A protein surface that mixes hydrocarbon side chains with charged groups and exposed backbone poses a chemical problem: a binder has to cover the nonpolar parts without leaving buried polar groups short of partners. The target here, a bacteriophage protein, presented such a surface, assembled from helix, strand and loop. The binder was a nanobody (VHH) of 113 residues.

Target sequence: MSCDKKRLAFVYLFEYKYMQSDEKPLFWVGSSKKDLCALPAEVRQFFGHALDVAQRGSHHQAAKVLRSFGGAGVLEIVEDDAAGTYRAVYTVRYREAVFVLHCFQKKSKCGIATPSEEMDIVRSRLKVVEILAKELRSGKTYH

Starting nanobody: QVQLQESGGGLVQAGGSLRLSCAASGNISDFLIMGWYRQAPGKEREFVAAILFLGGTLYADSVKGRFTISRDNAKNTVYLQMNSLKPEDTAVYYCASNFDDYWGQGTQVTVSS

A model of the two together, with the target as the first chain:
């Protein structure tokens, strides 16, 4: 169910310049949808719900702000399962869309893994989000 | 699935120009973010440029002002115009779709002094 949201986000991107919606479209950056769809079904449903809450302009009570992104409204939600700990990272700062930046499994057994590589992916994708948000804001001005 | 075919690579003198092309086929949803990466021998693959469906662009600082990314949505093709080429631009250049999700096979660009 949450795996079908990619189609809705792309439809909103293509048609957005002429319509307003009560909830933000969902946009999957890079492989983020493919990565979420590879997670266990219960985890996918939990993250899908959190993203749906974000699309309505609210925050899931379990979502945490990632402070290293300087108040850019980058949120992380964590779900534990028998097989491991899973994370989804997304931003709610932009009125144009909720952007899903990264979905991954934390593989560390003990203590805090510092997934600097996973955060580098988030940083890289956030640069693209800046441009995507500008395009969505100026959609009526494109020929 | 997404298929990406790069072309236009080759050998060029420093200060010269080269135009890369990437023909894409597949679902239109996979073409919203198209781009170029490059990898020099012994180095990690690095971002060069990206272009969005509606024309927004992003460039690596090392190529701003020298490289121009463009797209022809009717032909489903993305171009990288590379001007004022330097020996440090020598690399295999990869076309990518959906930002960093799908990759082509790469085309070699060699800039001689």
């Amino acid at each position: 169910m949450s795996c079908d949201k990619k189609r809705l986000a792309f439809v909103y991107l293509f048609e957005y310049k002429y319509m307003q919606s009560d909830e933000k479209p969902l946009f999957w950056v890079g492989s983020s949808k493919k990565d979420l769809c590879a997670l266990p079904a219960e985890v996918r449903q939990f993250f899908g719900h959190a993203l749906d809450v974000a699309q309505r302009g609210s925050h899931h009570q379990a979502a945490k702000v990632l402070r290293s992104f300087g108040g850019a409204g980058v949120l992380e939600i964590v779900e534990d399962d028998a097989a491991g700990t899973y994370r989804a990272v997304y931003t709610v700062r932009y009125r144009e869309a909720v952007f899903v930046l990264h979905c991954f499994q934390k593989k560390s057994k003990c203590g805090i893994a510092t997934p600097s590589e996973e955060m580098d992916i988030v940083r890289s994708r956030l640069k693209v989000v800046e441009i995507l948000a500008k395009e969505l804001r100026s959609g009526k001005t494109y020929h | 699935q997404v298929q990406l075919q790069e072309s236009g690579g080759g050998l060029v003198q420093a200060g010269g120009s080269l135009r890369l092309s990437c023909a894409a086929s597949g679902n239109i949803s996979d073409f919203l973010i198209m781009g170029w990466y490059r990898q020099a021998p012994g180095k990690e693959r690095e971002f060069v440029a990206a272009i969005l469906f509606l024309g927004g662009t992003l460039y690596a600082d090392s190529v701003k002002g020298r490289f121009t990314i463009s797209r022809d949505n009717a032909k489903n093709t993305v171009y990288l115009q590379m001007n004022s080429l330097k020996p440090e631009d020598t690399a295999v250049y990869y076309c990518a779709s959906n930002f960093d999700d799908y990759w082509g096979q790469g085309t070699q660009v060699t800039v001689s002094s």

All structures and effects described here were computed rather than measured, with each comparison resting on how a structure prediction model rated the interface. Residues are numbered sequentially along each chain, not by an antibody scheme, and belong to the nanobody unless assigned to the target. Each variant was made from, and compared with, the best design up to that point, called the parent sequence.

## Variant 1: D101L

In the third binding loop, CDR3, D101 lay against target G30 and S31 and formed a salt bridge with target K34. With leucine in its place, the variant ranked worse. The model no longer placed the nanobody with confidence, so no new contacts could be assigned. Leucine resembles aspartate in shape but has no charge, which suggested that the pairing with the lysine mattered.

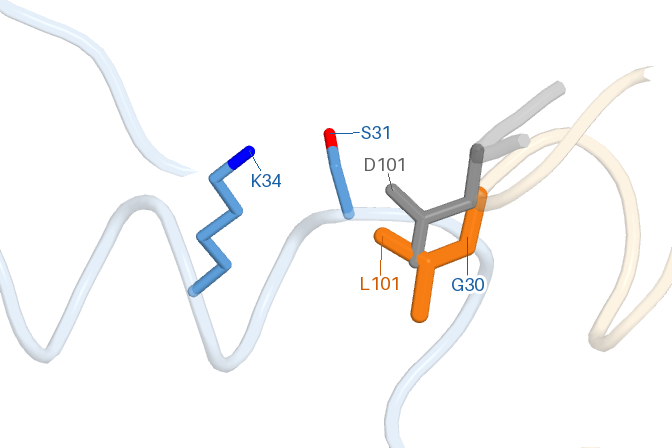
D101L is shown near target G30, S31 and K34, with the old side chain gray, the new one orange and target residues blue. These views use one predicted model apiece and draw its polar contacts as dashes; the text goes by what most predictions agree on, which may be fewer bonds.

## Variant 2: L52R

Arginine replaced L52 of CDR2, which rested on I131, L132 and E135 of a target helix. The result was a poorer predicted binder, with no reliable docking geometry. Although arginine could in principle pair with the glutamate, it probably brought charge too close to the two nonpolar side chains.

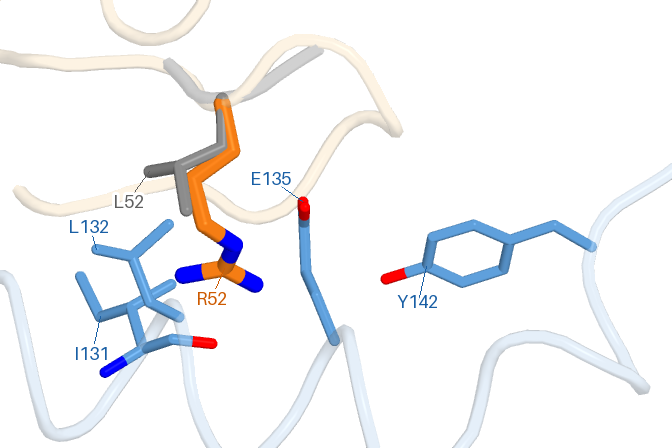
L52R is overlaid on the parent pose beside target I131, L132, E135 and Y142.

## Variant 3: I33L and D100I

I33L altered a CDR1 residue that touched target F27 and V128, while D100I removed the CDR3 carboxylate that paired with target R125. By the model, this variant was less likely to bind, and its position on the target was uncertain. Either the shifted branch point at position 33 or the lost charge at position 100 could have been responsible.

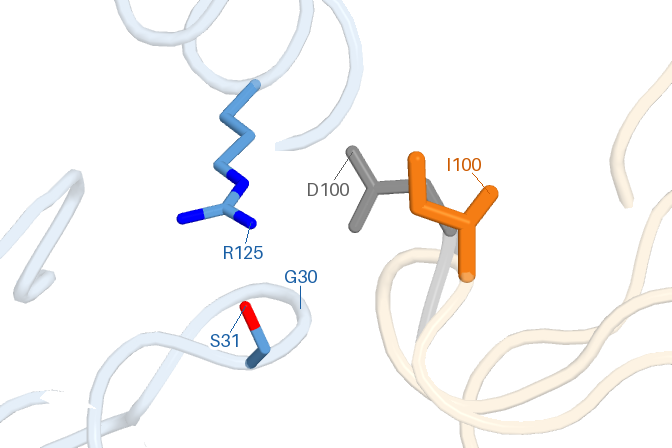
D100I is superimposed on the parent pose near target G30, S31 and R125.

## Variant 4: L54F and D100N

L54, a CDR2 residue in contact with target Y142, became phenylalanine, and D100, the partner of target R125, became asparagine. The pair ranked worse and gave no dependable model of the complex. Added bulk and a missing salt bridge were both plausible causes, which this variant alone could not separate.

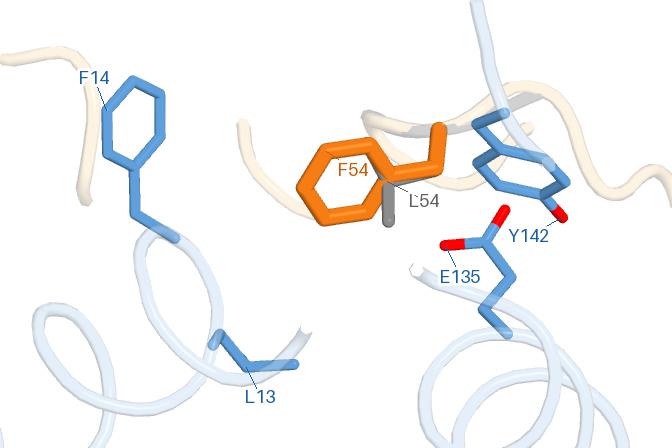
L54F is laid onto the parent pose with target L13, F14, E135 and Y142.

## Variant 5: S29W and L52K

Tryptophan replaced S29 of CDR1, which touched target F10, and lysine replaced L52 against target I131, L132 and E135. Together they made a poorer predicted binder whose contacts could not be established. The lysine may have repeated the difficulty of arginine at position 52, although the large indole could also have crowded CDR1.

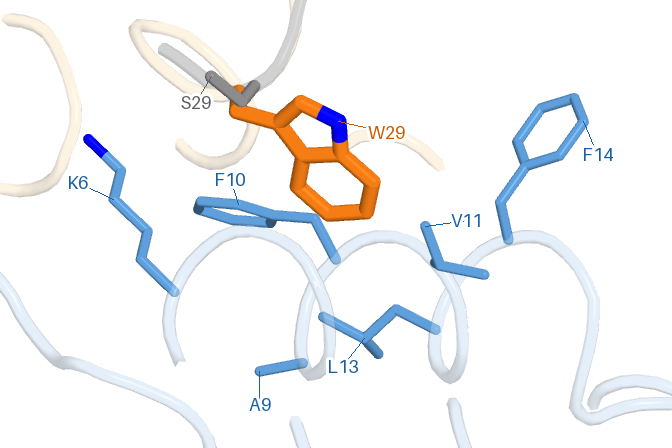
S29W is overlaid on the parent pose among target residues including K6, A9, F10 and F14.

## Variant 6: D100H

Histidine was substituted for D100, the aspartate that formed a salt bridge with target R125. The model judged this variant less likely to bind and found no convincing placement for it. Histidine can make hydrogen bonds, but it is bulkier and mostly neutral, so it presumably could not replace a negative charge facing arginine.

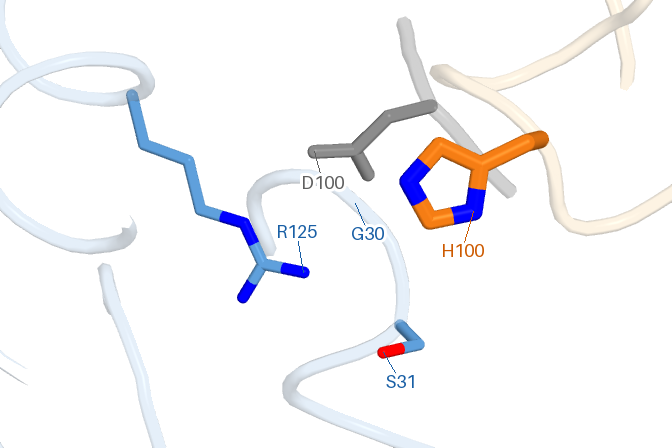
D100H is shown with target G30, S31 and R125.

## Variant 7: S29A

S29A removed the hydroxyl from the serine next to target F10. The variant ranked about the same, and the parent sequence was retained. A29 made no persistent contact with the target, so the serine's contact appeared to have contributed little.

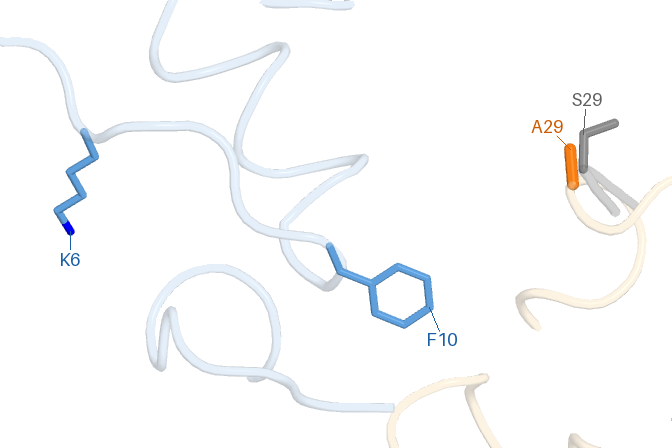
S29A is shown with target K6 and F10.

## Variant 8: L54D

L54D put a carboxylate in place of the leucine that lay against target Y142. This was a poorer predicted binder, without a well-defined orientation on the target. Repulsion from nearby target E135, or the cost of stripping water from the new charge, may have contributed.

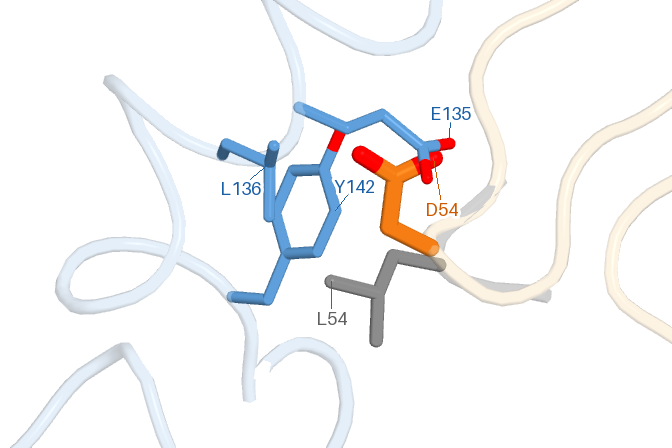
L54D is superimposed on the parent pose beside target E135, L136 and Y142.

## Variant 9: G55D

G55 of CDR2, which only grazed target E135 and Y142, was changed to aspartate. The variant ranked worse, and its binding geometry was unresolved. Such light contacts did not explain the result. The loop may have needed glycine's conformational freedom, or an acid may have been unwelcome near the target glutamate.

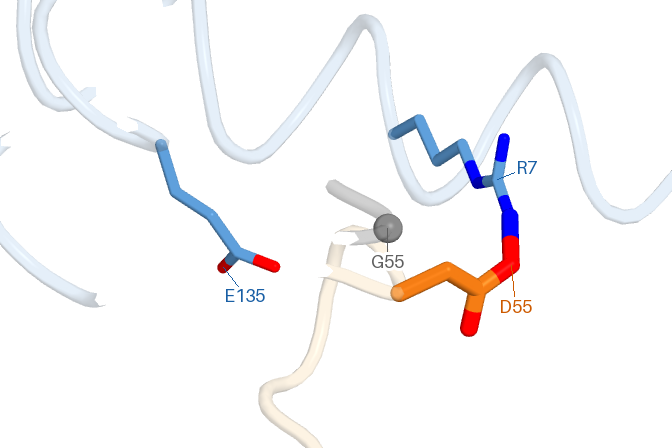
G55D is shown with target R7 and E135.

## Variant 10: D100N

On its own, D100N exchanged the carboxylate facing target R125 for an amide of nearly the same size. Binding became less likely by the model, which offered no trustworthy complex. Because shape was largely preserved, this was the clearest indication that position 100 needed its charge. It also meant that the outcome of variant 4 could not be blamed specifically on L54F.

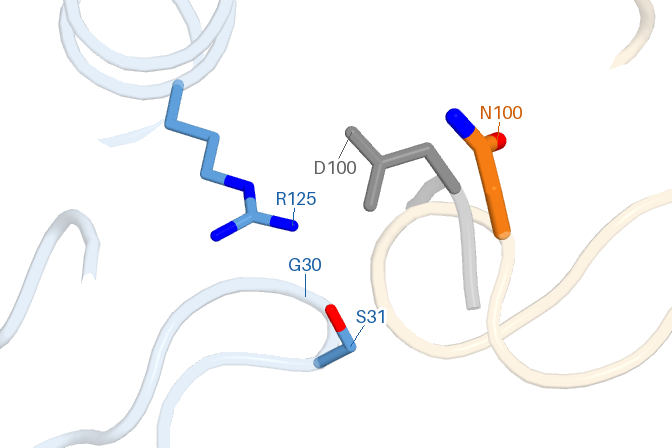
D100N is laid onto the parent pose near target G30, S31 and R125.

## Variant 11: L32I

L32 of CDR1, which touched target F10, was replaced by its isomer isoleucine. This variant ranked better and became the parent sequence. I32 now lay against target Y12. Elsewhere, S29 gained a contact with target A9, and N98 of CDR3 formed a hydrogen bond between its own backbone and that of target G30. Branching closer to the main chain may have reseated CDR1, with effects that extended to CDR3.

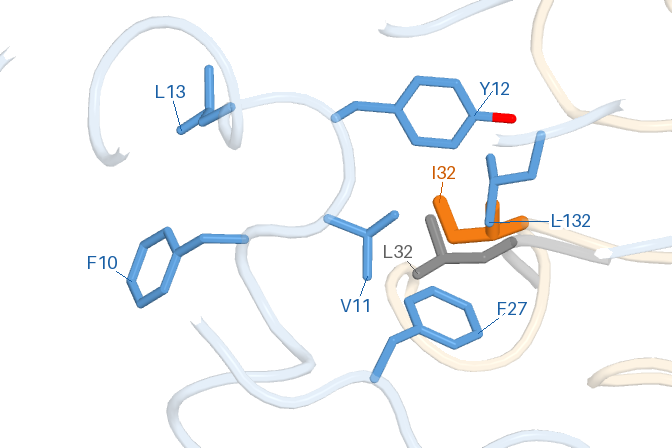
L32I is shown among target residues including F10, Y12, F27 and L132.

## Variant 12: L52F

Phenylalanine was introduced at L52, where leucine met target I131, L132 and E135. The variant was a far poorer predicted binder, and the model could not settle on a bound arrangement. Hydrophobicity alone was evidently insufficient here; a broad, rigid ring probably fitted the helix surface less well than an aliphatic chain.

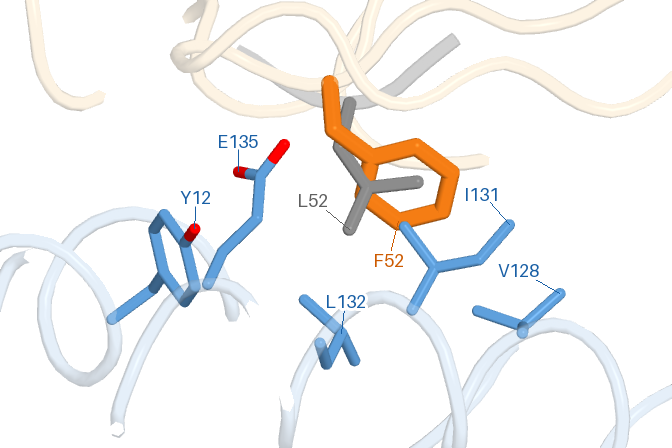
L52F is shown with target Y12, V128, I131, L132 and E135.

## Variant 13: L54I

In the current parent sequence, L54 contacted target E135 and K140. When it was changed to isoleucine, the design ranked far worse and had no interpretable interface. Since size and hydrophobicity were conserved, the likely cause was branching at the beta carbon, which restricts the backbone. The same exchange had thus produced opposite effects at positions 32 and 54.

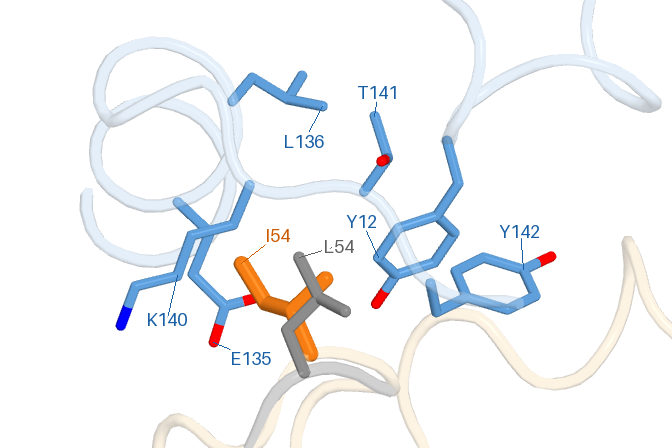
L54I is overlaid on the parent pose near target residues including E135, L136, K140 and Y142.

## Variant 14: N98A and F99I

N98, which hydrogen-bonded to the backbone of target G30 through both its side chain and its main chain, became alanine. Its neighbor F99, lying on target S124, R125 and V128, became isoleucine. By the model, the double mutant was far less likely to bind, and its placement was unreliable. Alanine cannot supply the amide's hydrogen bond, and isoleucine may have fitted the helix poorly, but neither mutation was tested alone.

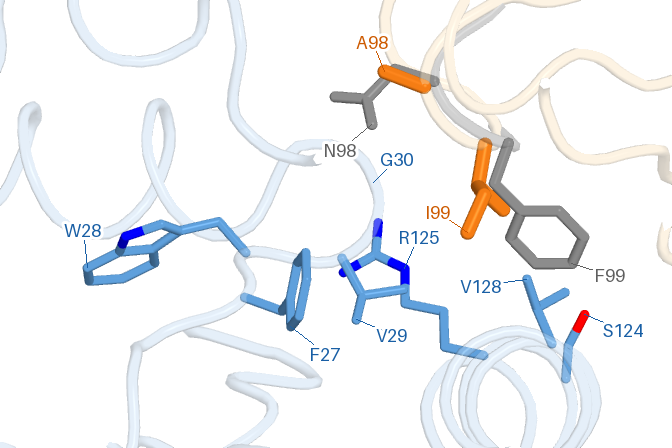
N98A and F99I are shown with target residues including W28, G30, S124, R125 and V128.

## Variant 15: L52M

L52M placed an unbranched side chain where leucine touched target I131, L132 and E135. It gave a better predicted binder and was carried forward with L32I. M52 kept those contacts and also reached target V128, while I32 gained a contact with target L132. Methionine probably suited the helix because it is both nonpolar and flexible, whereas arginine and lysine carry charge and phenylalanine has a rigid ring.

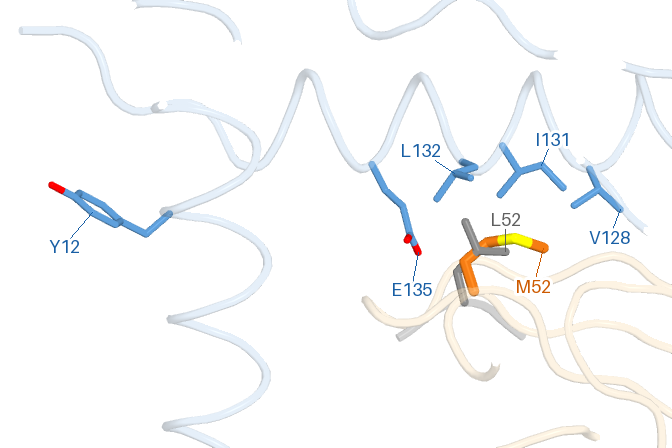
L52M is shown with target Y12, V128, I131, L132 and E135.

## Variant 16: L54N

Asparagine replaced L54, which now lay against target E135 and hydrogen-bonded to it through the nanobody backbone. The variant ranked far worse, leaving no credible structure of the complex. Asparagine is neutral, so charge repulsion could not account for every loss at this position. Its polar side chain may have competed with the backbone for hydrogen bonds or altered the loop's shape.

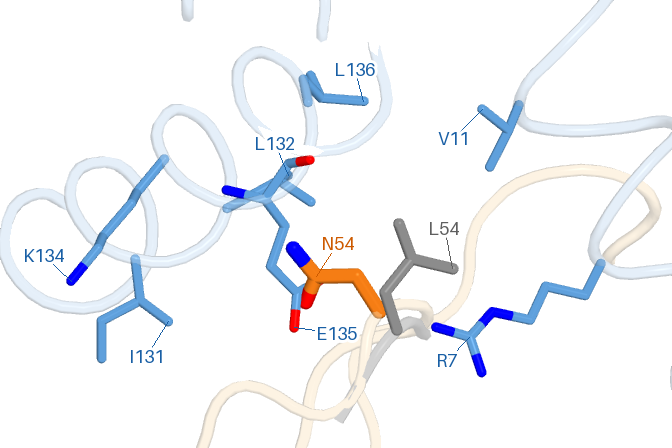
L54N is superimposed on the parent pose beside target residues including I131, K134, E135 and L136.

## Variant 17: L54G

L54G removed the side chain from the same residue, which touched target E135 and made a backbone hydrogen bond to it. The model found this variant more likely to bind, and it became the parent sequence. G54 preserved the hydrogen bond, and neighboring F53 gained contacts with target L132, L136 and Y142. Glycine probably gave the loop the room or flexibility to bring that ring onto the target. This would also explain why none of the other replacements, all bearing side chains, had helped.

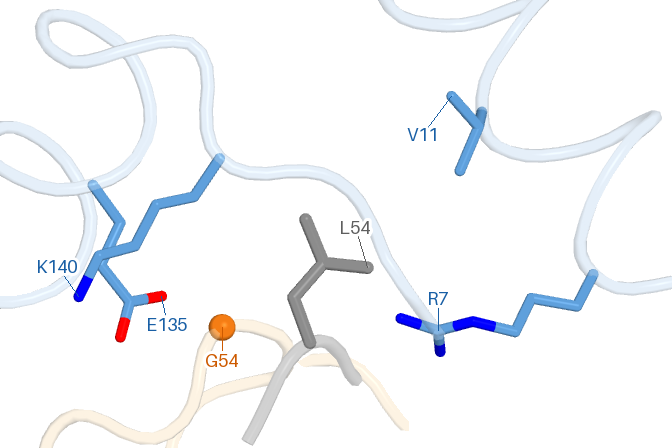
L54G is shown with target R7, V11, E135 and K140.

## Variant 18: T57S and F99L

T57S trimmed a CDR2 residue that only brushed target I131, and F99L replaced the ring that covered target S124, R125 and V128. The combination ranked better, and both mutations were kept. S57 remained at the margin of target I131, while L99 touched target R125 and V128 but no longer S124. D101 and Y102 gained packing contacts with target K34. A smaller residue at position 99 may have let CDR3 settle closer, although the gain could not be assigned to either mutation alone.

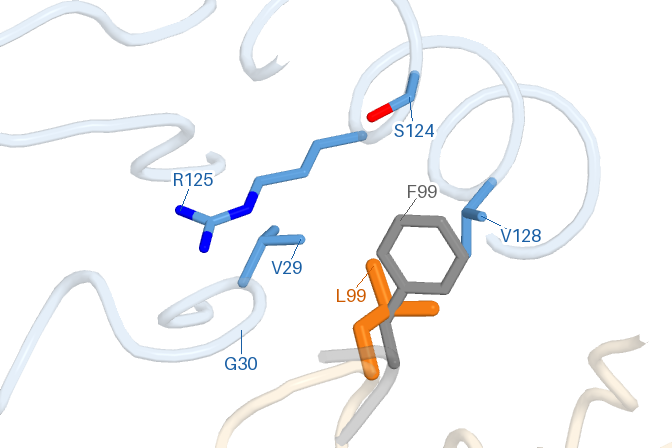
F99L is shown with target V29, G30, S124, R125 and V128.

## The resulting design and its interface

Variant 18 was the best design overall. It carried L32I, L52M, L54G, T57S and F99L, ranked far better than the starting nanobody, and had a confidently predicted interface.

Final nanobody: QVQLQESGGGLVQAGGSLRLSCAASGNISDFIIMGWYRQAPGKEREFVAAIMFGGGSLYADSVKGRFTISRDNAKNTVYLQMNSLKPEDTAVYYCASNLDDYWGQGTQVTVSS

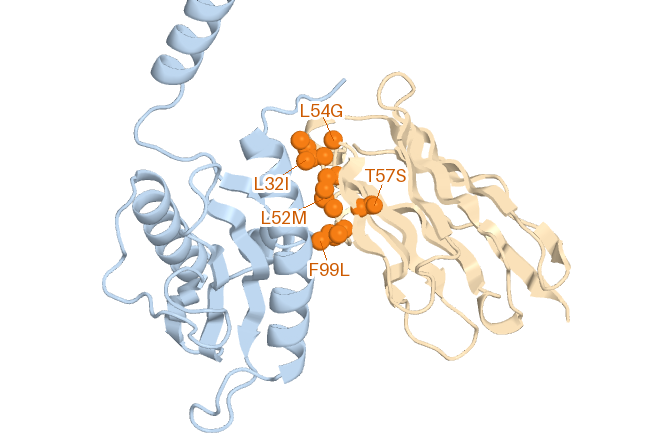
The whole final complex is shown with the target pale blue, the nanobody pale orange and the side chains that differ from the start as orange spheres.

The predictions favored a nonpolar center of closely matched shape. I32 and I33 covered target F27 and L132, while M52 lay along target V128, I131, L132 and E135. F53 spanned the helix and the following loop as far as target Y142, which also received hydrogen bonds from framework residues R71 and N76; these three nanobody positions were never varied. Glycine was preferred at positions 54 and 55, in a stretch where G54, G55 and G56 all directed backbone hydrogen bonds to target E135.

In CDR3, the model favored aspartates at positions 100 and 101, opposite target R125 and K34 respectively. It also supported an asparagine at 98, bonded to the backbone of target W28 and G30, and a leucine at 99, though both were tested only in double mutants. The changes to avoid, on these predictions, were neutralizing either aspartate, placing a positive charge or an aromatic ring at position 52, and building side chains onto the glycines at 54 and 55.